Sequence variants of a minibinder against a Cryobacterium YdhG-like protein

The target was a YdhG-like domain-containing protein from Cryobacterium.

Target sequence: MGHSGRLGLHKGLPSGCAGVNCAVADDPTVPALPRYAPFMVDRYRSVEEYLAAQPAERLPVIQALRQLVLEANPAAEEHIKWNSPSFVLAGVDQATISAQGKNGVRLVLHRGATTAEDPDAASAFIGDPNGLLTWHSDIRASLLVTDLADLEHKRAAAVEVVRAWLAEGTDSP

Starting binder sequence: SRAFYDGLLKQADEVFLAEFAELERARDAARRAGGRGARELERVESQMDQLVQDFWQAQEEITELRDRA

Folding the sequences together gives this model.
């Protein structure tokens, strides 16, 4: 048994966590750190189950992003990973829908969510000439879509960005 | 400043990796327990899924603040 308690609970935030995480919500200099929670959420067993559970106002954007990824690379295989629709090429999840954020639905472009990444390094990716991506590390970026009108406006450019990303991340024979 | 937020991104990554490693160990132990560990396995896998989503959201929030600064 290697589990010696909740790691995040040892590191100083937990004593203030009853107040700190709540108090930090409006502090622009101290965002909440990613610590695991002691509760379960419902786990989806299929994309259909995931879609049935999504708020009606977000569902059209989620569906449009799913279609966008498959248009960008029809060989991509969709499944549930990290409780969300995720797209696999060359055996690795490389694009994943994240719909739990406040500002809209994101397509997260990555090379495997737990692959080592360097937040201090710039990406070598040149497939986003219009700056649609927000970069978080050398290998991870996101495409934010706030509503269908936003996606409609930038869709053609977004398809090309995702196409380039998926092509670069796959060793297509 | 931009450097401050790049530091927060690095800290978020370090915390995520440490938290995820703890959950991986718990998942592996629950898998070794077989049927007796099935409830724990489901709980840990749920926590792992949520932790990845929370990490991505933290990166989004920090990046937004950085780019606004």
């Amino acid at each position: 048994m290697g589990h010696s308690g909740r790691l995040g609970l040892h590191k100083g935030l937990p004593s203030g966590c009853a107040g700190v995480n709540c108090a930090v919500a409006d502090d622009p200099t101290v965002p909440a750190l990613p610590r695991y929670a002691p509760f379960m959420v419902d786990r989806y067993r299929s994309v259909e189950e995931y879609l049935a559970a999504q708020p009606a106002e977000r569902l059209p954007v989620i569906q449009a992003l799913r279609q966008l990824v498959l248009e960008a690379n029809p060989a991509a295989e969709e499944h549930i990973k990290w409780n969300s629709p995720s797209f696999v090429l060359a055996g690795v999840d490389q694009a994943t829908i994240s719909a739990q954020g406040k500002n809209g639905v994101r397509l997260v472009l990555h090379r495997g969510a737990t692959t080592a990444e360097d937040p201090d390094a710039a990406s070598a990716f040149i497939g986003d000439p219009n700056g649609l991506l927000t970069w978080h590390s050398d290998i991870r970026a996101s495409l934010l879509v706030t509503d269908l009108a936003d996606l409609e406006h930038k869709r053609a450019a977004a398809v090309e960005v995702v196409r380039a990303w998926l092509a670069e991340g796959t060793d297509s024979p | 400043s931009r450097a401050f937020y790049d530091g927060l991104l690095k800290q978020a990554d370090e915390v995520f990796l440490a938290e995820f490693a703890e959950l991986e160990r718990a998942r592996d132990a629950a898998r070794r327990a077989g049927g007796r560990g099935a409830r724990e396995l489901e709980r840990v896998e749920s926590q792992m899924d949520q932790l990845v989503q929370d990490f991505w959201q933290a990166q989004e929030e920090i990046t937004e603040l950085r780019d606004r600064a």

All structures and binding effects described here were model predictions, and experiments might show otherwise.

The D49->L variant was predicted to bind the target far worse than the starting design, which served as the initial parent sequence. D49, on binder helix 2, had formed a salt bridge with target R43 and rested against target W82. Leucine has a similar shape but no charge, so loss of the ion pair was a plausible cause. The variant could not be placed reliably on the target, leaving its contacts unknown.

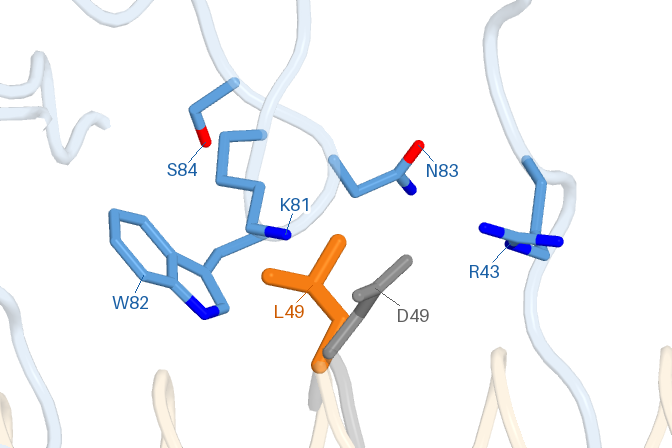
D49->L laid onto the parent pose near target R43, W82 and N83, with the old side chain in gray, the new one in orange and target residues in blue. Only one of the repeated predictions is pictured each time, with dashes for its possible hydrogen bonds; some don't hold up in repeat predictions, and the text doesn't count them.

The binder bearing K10->Y was predicted to engage the target far less tightly than the parent sequence did. K10, on helix 1, had lain against target P119. No dependable binding geometry emerged for the tyrosine design, and the original contact did not explain so large a loss. The parent sequence was retained.

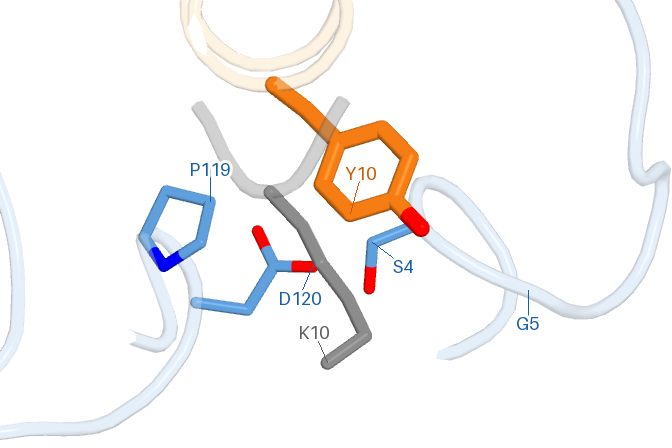
K10->Y beside target P119 and D120.

Introducing S46->Y + D49->I sharply lowered computed binding. On helix 2, S46 had touched target M40 and R43 and hydrogen-bonded to the backbone of target V41, while D49 had paired with target R43. This design also lacked a reliable placement. Tyrosine may have been too large for the serine's site, and isoleucine could not form a salt bridge, but the two effects could not be separated.

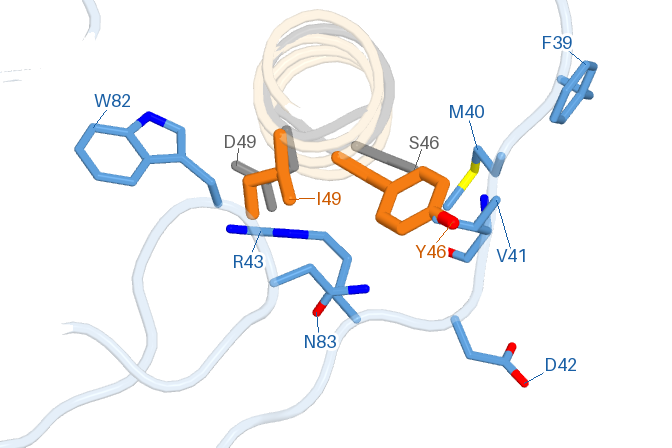
S46->Y + D49->I laid onto the parent pose, with target M40, V41, R43 and W82.

D6->N was flagged for a large predicted gain in affinity. On helix 1, D6 had only grazed target D120, whereas N6 hydrogen-bonded to it, lay against target P119 and bonded to that proline's backbone. Exchanging a carboxylate for an amide probably relieved repulsion from this acidic loop, and it also supplied a hydrogen-bond donor. The binder shifted, bringing its L17 against target T114 and its E42 into a salt bridge with target R43, while helix 1 lost contact with target L33 and R35. This design became the parent sequence.

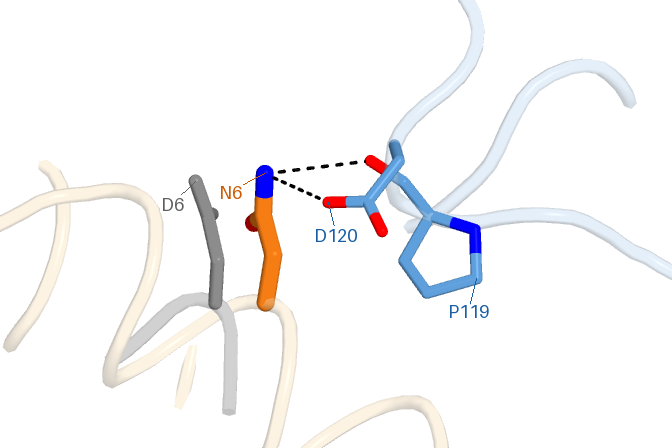
D6->N with target P119 and D120.

Taken as a pair, E19->T + F55->Y gave a variant expected to bind more tightly than the parent sequence. On helix 1, E19 had only brushed target G8, and T19 found no lasting partner. On helix 2, the marginal contact of F55 with target E117 became a hydrogen bond from Y55. A hydroxyl on the ring suited the neighboring carboxylate and offered a likely explanation, although neither replacement was examined alone. Binder T63 also met target T134 in the adjusted pose. Both replacements were carried forward.

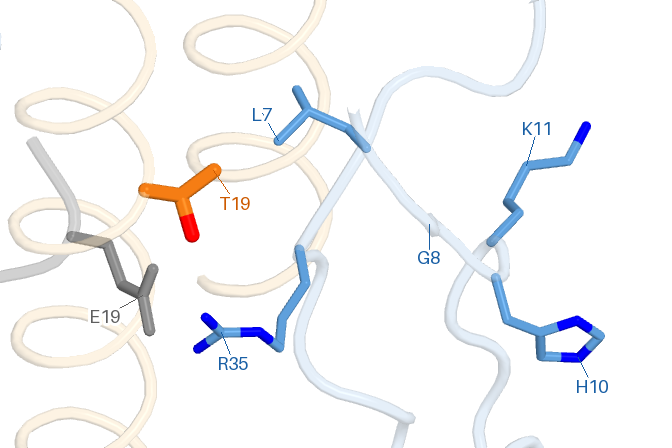
E19->T near target L7, G8 and R35.

Following F20->M + D49->F, the modelled complex was far less stable. F20 on helix 1 had rested on target T114, but M20 held no steady contact. The binder adopted a different pose, in which F49 lay among target W82, H110, A113 and R140 and the salt bridge from position 49 to target R43 was gone. The result agreed with the earlier hydrophobic replacements of D49, though the loss of F20 may have contributed. Neither replacement was kept.

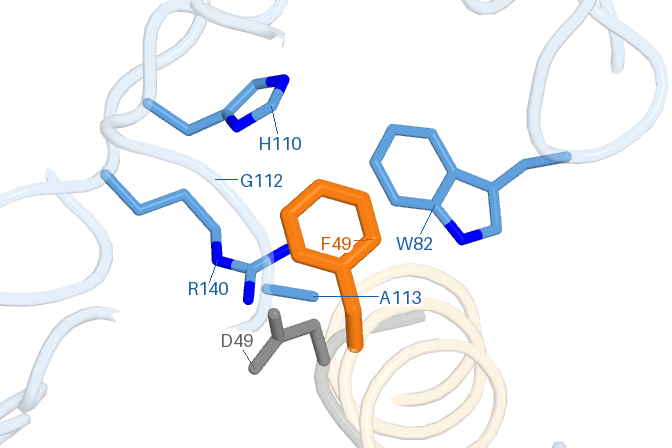
D49->F with the parent binder laid onto the new pose, among target W82, H110, A113 and R140.

The D13->Q + E60->F variant was predicted to bind the target better. D13 on helix 1 had placed a negative charge near target E117, whereas neutral Q13 hydrogen-bonded to that residue's backbone. E60 on helix 2 had formed a salt bridge with target R106 and hydrogen bonds with target H136 and S142. F60 gave these up and spread across the target's strand residues S98, R106, V108, H136 and S142. Relief of repulsion, burial of the aromatic ring, or both could have produced the gain. Elsewhere, binder E64 gained a hydrogen bond to target N103, while binder N6 and L17 parted from target P119 and T114, respectively. This design became the parent sequence.

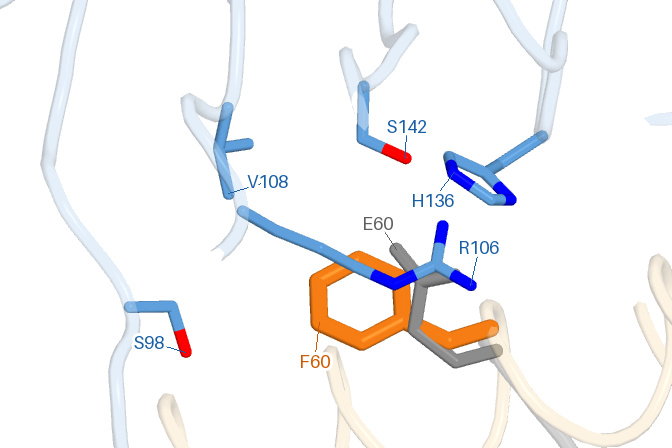
E60->F with target S98, R106, V108, H136 and S142.

The binder bearing A12->V + E64->D was computed to engage the target about as tightly as the parent sequence did. A12 on helix 1 had no regular partner, and V12 scarcely reached target P31. On helix 2, the shorter D64 preserved the salt bridge to target R106 but lost the hydrogen bond to target N103. That bond may have been dispensable, or offset by new interactions of binder E42 and Q59 with target R43 and E117. The pair was not adopted.

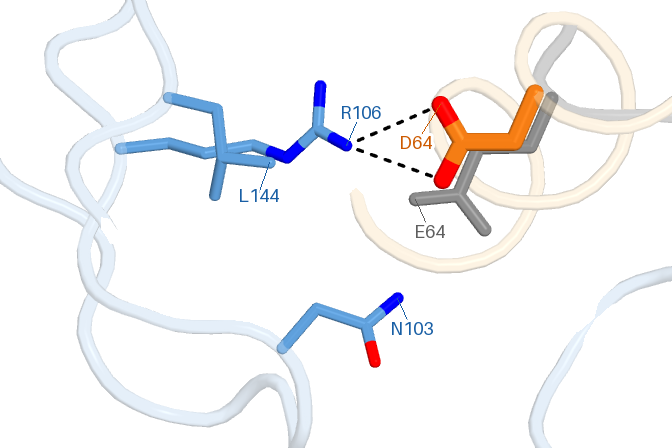
E64->D near target N103, R106 and L144.

Introducing K10->R + V15->L, both on helix 1, left predicted binding essentially intact. K10 had lain against target P119 and D120 and formed a salt bridge with the latter. R10 paired with both target D118 and D120 but lost the packing, so the added ion pair apparently brought no net benefit. Position 15 made no sustained contact as either valine or leucine. The parent sequence was unchanged.

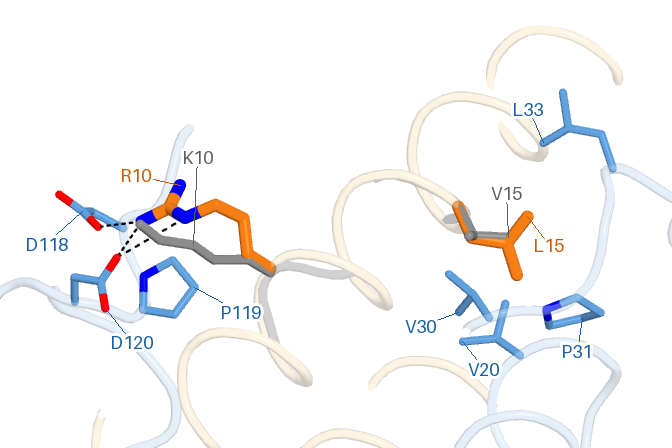
K10->R + V15->L with target P31, L33, D118, P119 and D120.

Q13->F + Q53->Y was flagged for a large predicted loss of affinity. Q53 on helix 2 had hydrogen-bonded to target S84, S98 and the backbone of W82, whereas Y53 retained only the packing against target Q100. F13 exchanged its hydrogen bond to the target E117 backbone for packing against E117 and P119. The binder moved, and its E45 lost a salt bridge with target R43. A bulky ring probably could not reproduce the donor and acceptor geometry of the Q53 amide, although the replacement at position 13 could have shared responsibility. Both were discarded.

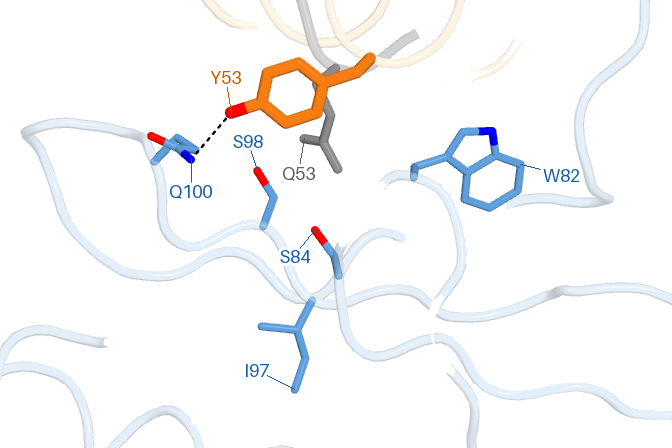
Q53->Y among target W82, S84, S98 and Q100.

Taken alone, Q59->E gave a variant expected to bind less tightly than the parent sequence. Q59 on helix 2 had leaned on target H136. E59 kept that contact and added a salt bridge with target R140, but it also brought a negative charge close to target E117. That repulsion, perhaps with the cost of stripping water from a carboxylate, seemed to outweigh the new ion pair. Glutamine was retained.

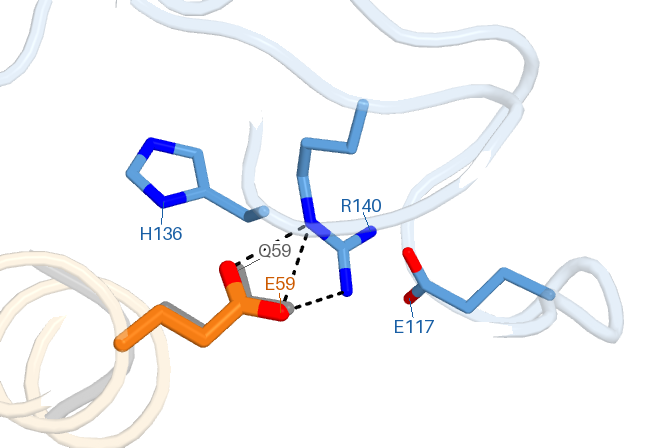
Q59->E with target E117, H136 and R140.

Following K10->Y, now made in the updated parent sequence, the modelled complex was about equally stable. Y10 lost the salt bridge to target D120 but still lay against P119 and D120, and it hydrogen-bonded to target D118. Binder N6 also regained its contacts with target P119. The same replacement had been very damaging in the starting design, suggesting that the intervening changes had made the interface less dependent on lysine here. It was not carried forward.

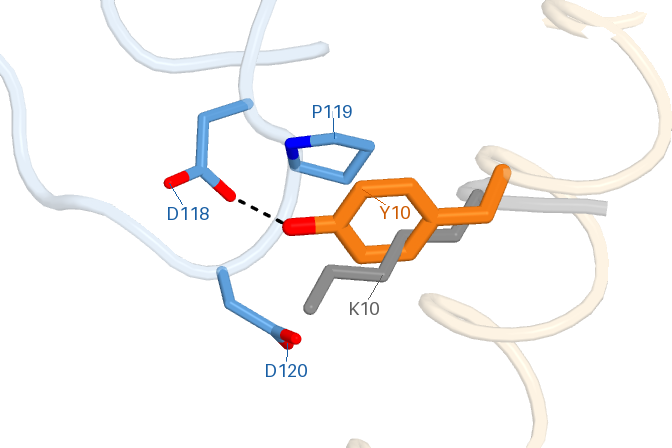
K10->Y beside target D118, P119 and D120.

The N6->Y + D67->N variant was predicted to bind about as well as the parent sequence. Y6 traded the hydrogen bond to target D120 for packing against P119 and D120, while position 67 on helix 2 stayed in only glancing contact with target T134. Tolerance of tyrosine suggested that the earlier gain at position 6 owed more to removing the negative charge than to asparagine specifically. The parent sequence was kept.

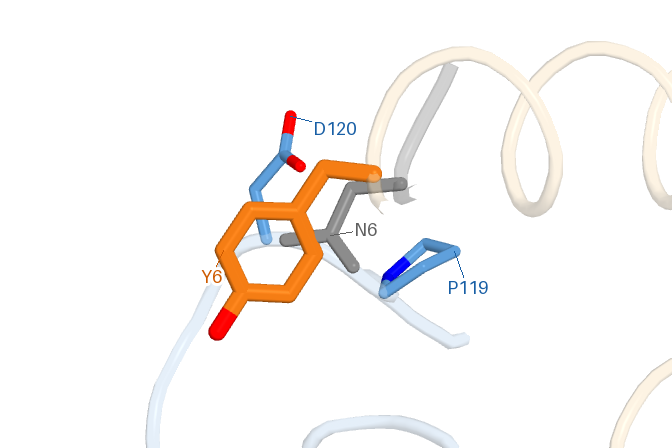
N6->Y with target P119 and D120.

The binder bearing L8->F + W56->T was computed to engage the target about as tightly as the parent sequence did. On helix 1, L8 had no steady partner and F8 merely skimmed target H3. W56 on helix 2 had nestled among target W82, T96, V108, H110 and R140, whereas T56 hardly reached V108 and R140. Hydrogen bonds from binder Q50 and Q53 to target Q100 and S84 also disappeared, while binder N6 and Q13 gained contacts with target P119 and E117. The contacts did not readily explain why removing so much packing cost so little. Neither replacement was adopted.

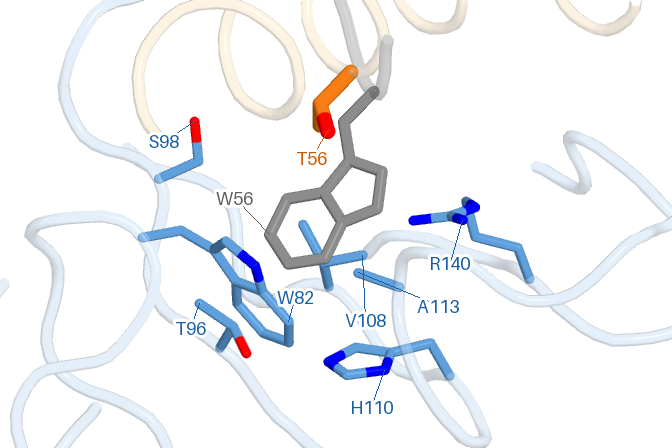
W56->T among target W82, T96, V108, H110 and R140.

Introducing F16->P greatly lowered predicted binding. F16 had rested on target T114, and P16 made no persistent contact. Proline lacks the backbone amide hydrogen needed within a helix, so it may have distorted helix 1 as well as removing the aromatic contact. The effect extended to helix 2, where Q50 lost its hydrogen bond to target Q100 and Q53 lost those to target S84 and S98. Phenylalanine was retained.

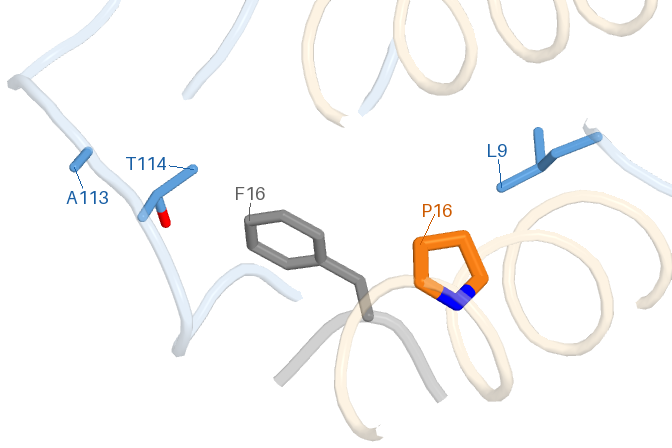
F16->P near target L9, A113 and T114.

Q11->E + A12->I was flagged as making little difference to predicted affinity. Neither helix 1 position had been in regular contact with the target. E11 remained unengaged, while I12 reached target L9, and binder N6, Q13 and L17 gained packing against target P119, E117 and T114, respectively. These loop contacts apparently added little, and the parent sequence was unchanged.

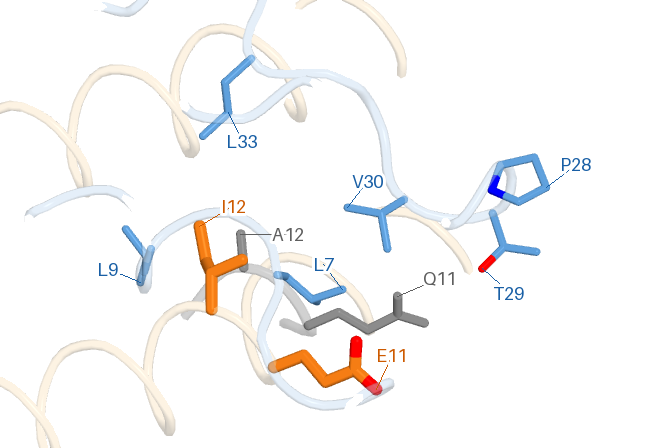
Q11->E + A12->I with target L7, L9, V30 and L33.

The best design overall carried D6->N + D13->Q + E19->T + F55->Y + E60->F. It was predicted to bind far better than the starting design, and its interface was modelled with confidence.

Final binder sequence: SRAFYNGLLKQAQEVFLATFAELERARDAARRAGGRGARELERVESQMDQLVQDYWQAQFEITELRDRA

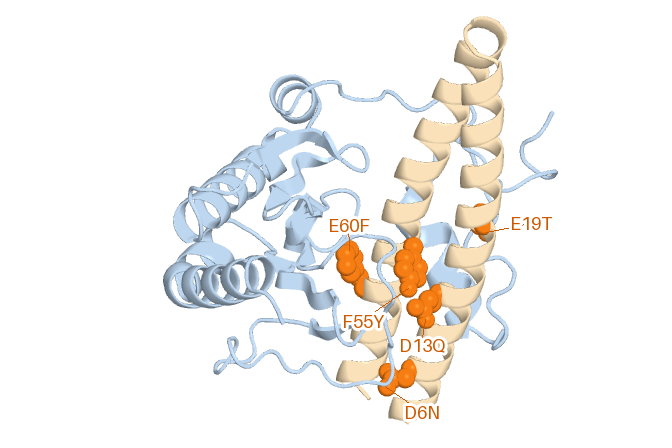
The final complex, with the target in pale blue, the binder in pale orange and the side chains that differ from the start as orange spheres.

The predictions favored a binder whose helix 2 carried most of the interface. They supported an acidic residue at position 49 to pair with target R43 and, less directly, a glutamine at 53 to hydrogen-bond with target W82, S84 and S98. A tyrosine at 55 facing target E117 and a phenylalanine at 60 on the strands around target V108 each belonged to a favorable pair of replacements. Binder W56 made extensive contacts, although a design lacking it fared about as well. On helix 1, the predictions favored uncharged residues at 6 and 13 beside the target's acidic E117 to D120 loop, with phenylalanines retained at 16 and 20 against target T114. Position 10 accepted lysine, arginine or tyrosine in the improved background, and designs altered at 8, 11, 12, 15, 64 and 67 showed little change. The predictions argued against hydrophobic replacements at 49, proline at 16, negative charge near target E117 or D120 and, with less certainty, bulky aromatic rings in place of the glutamines at 13 and 53.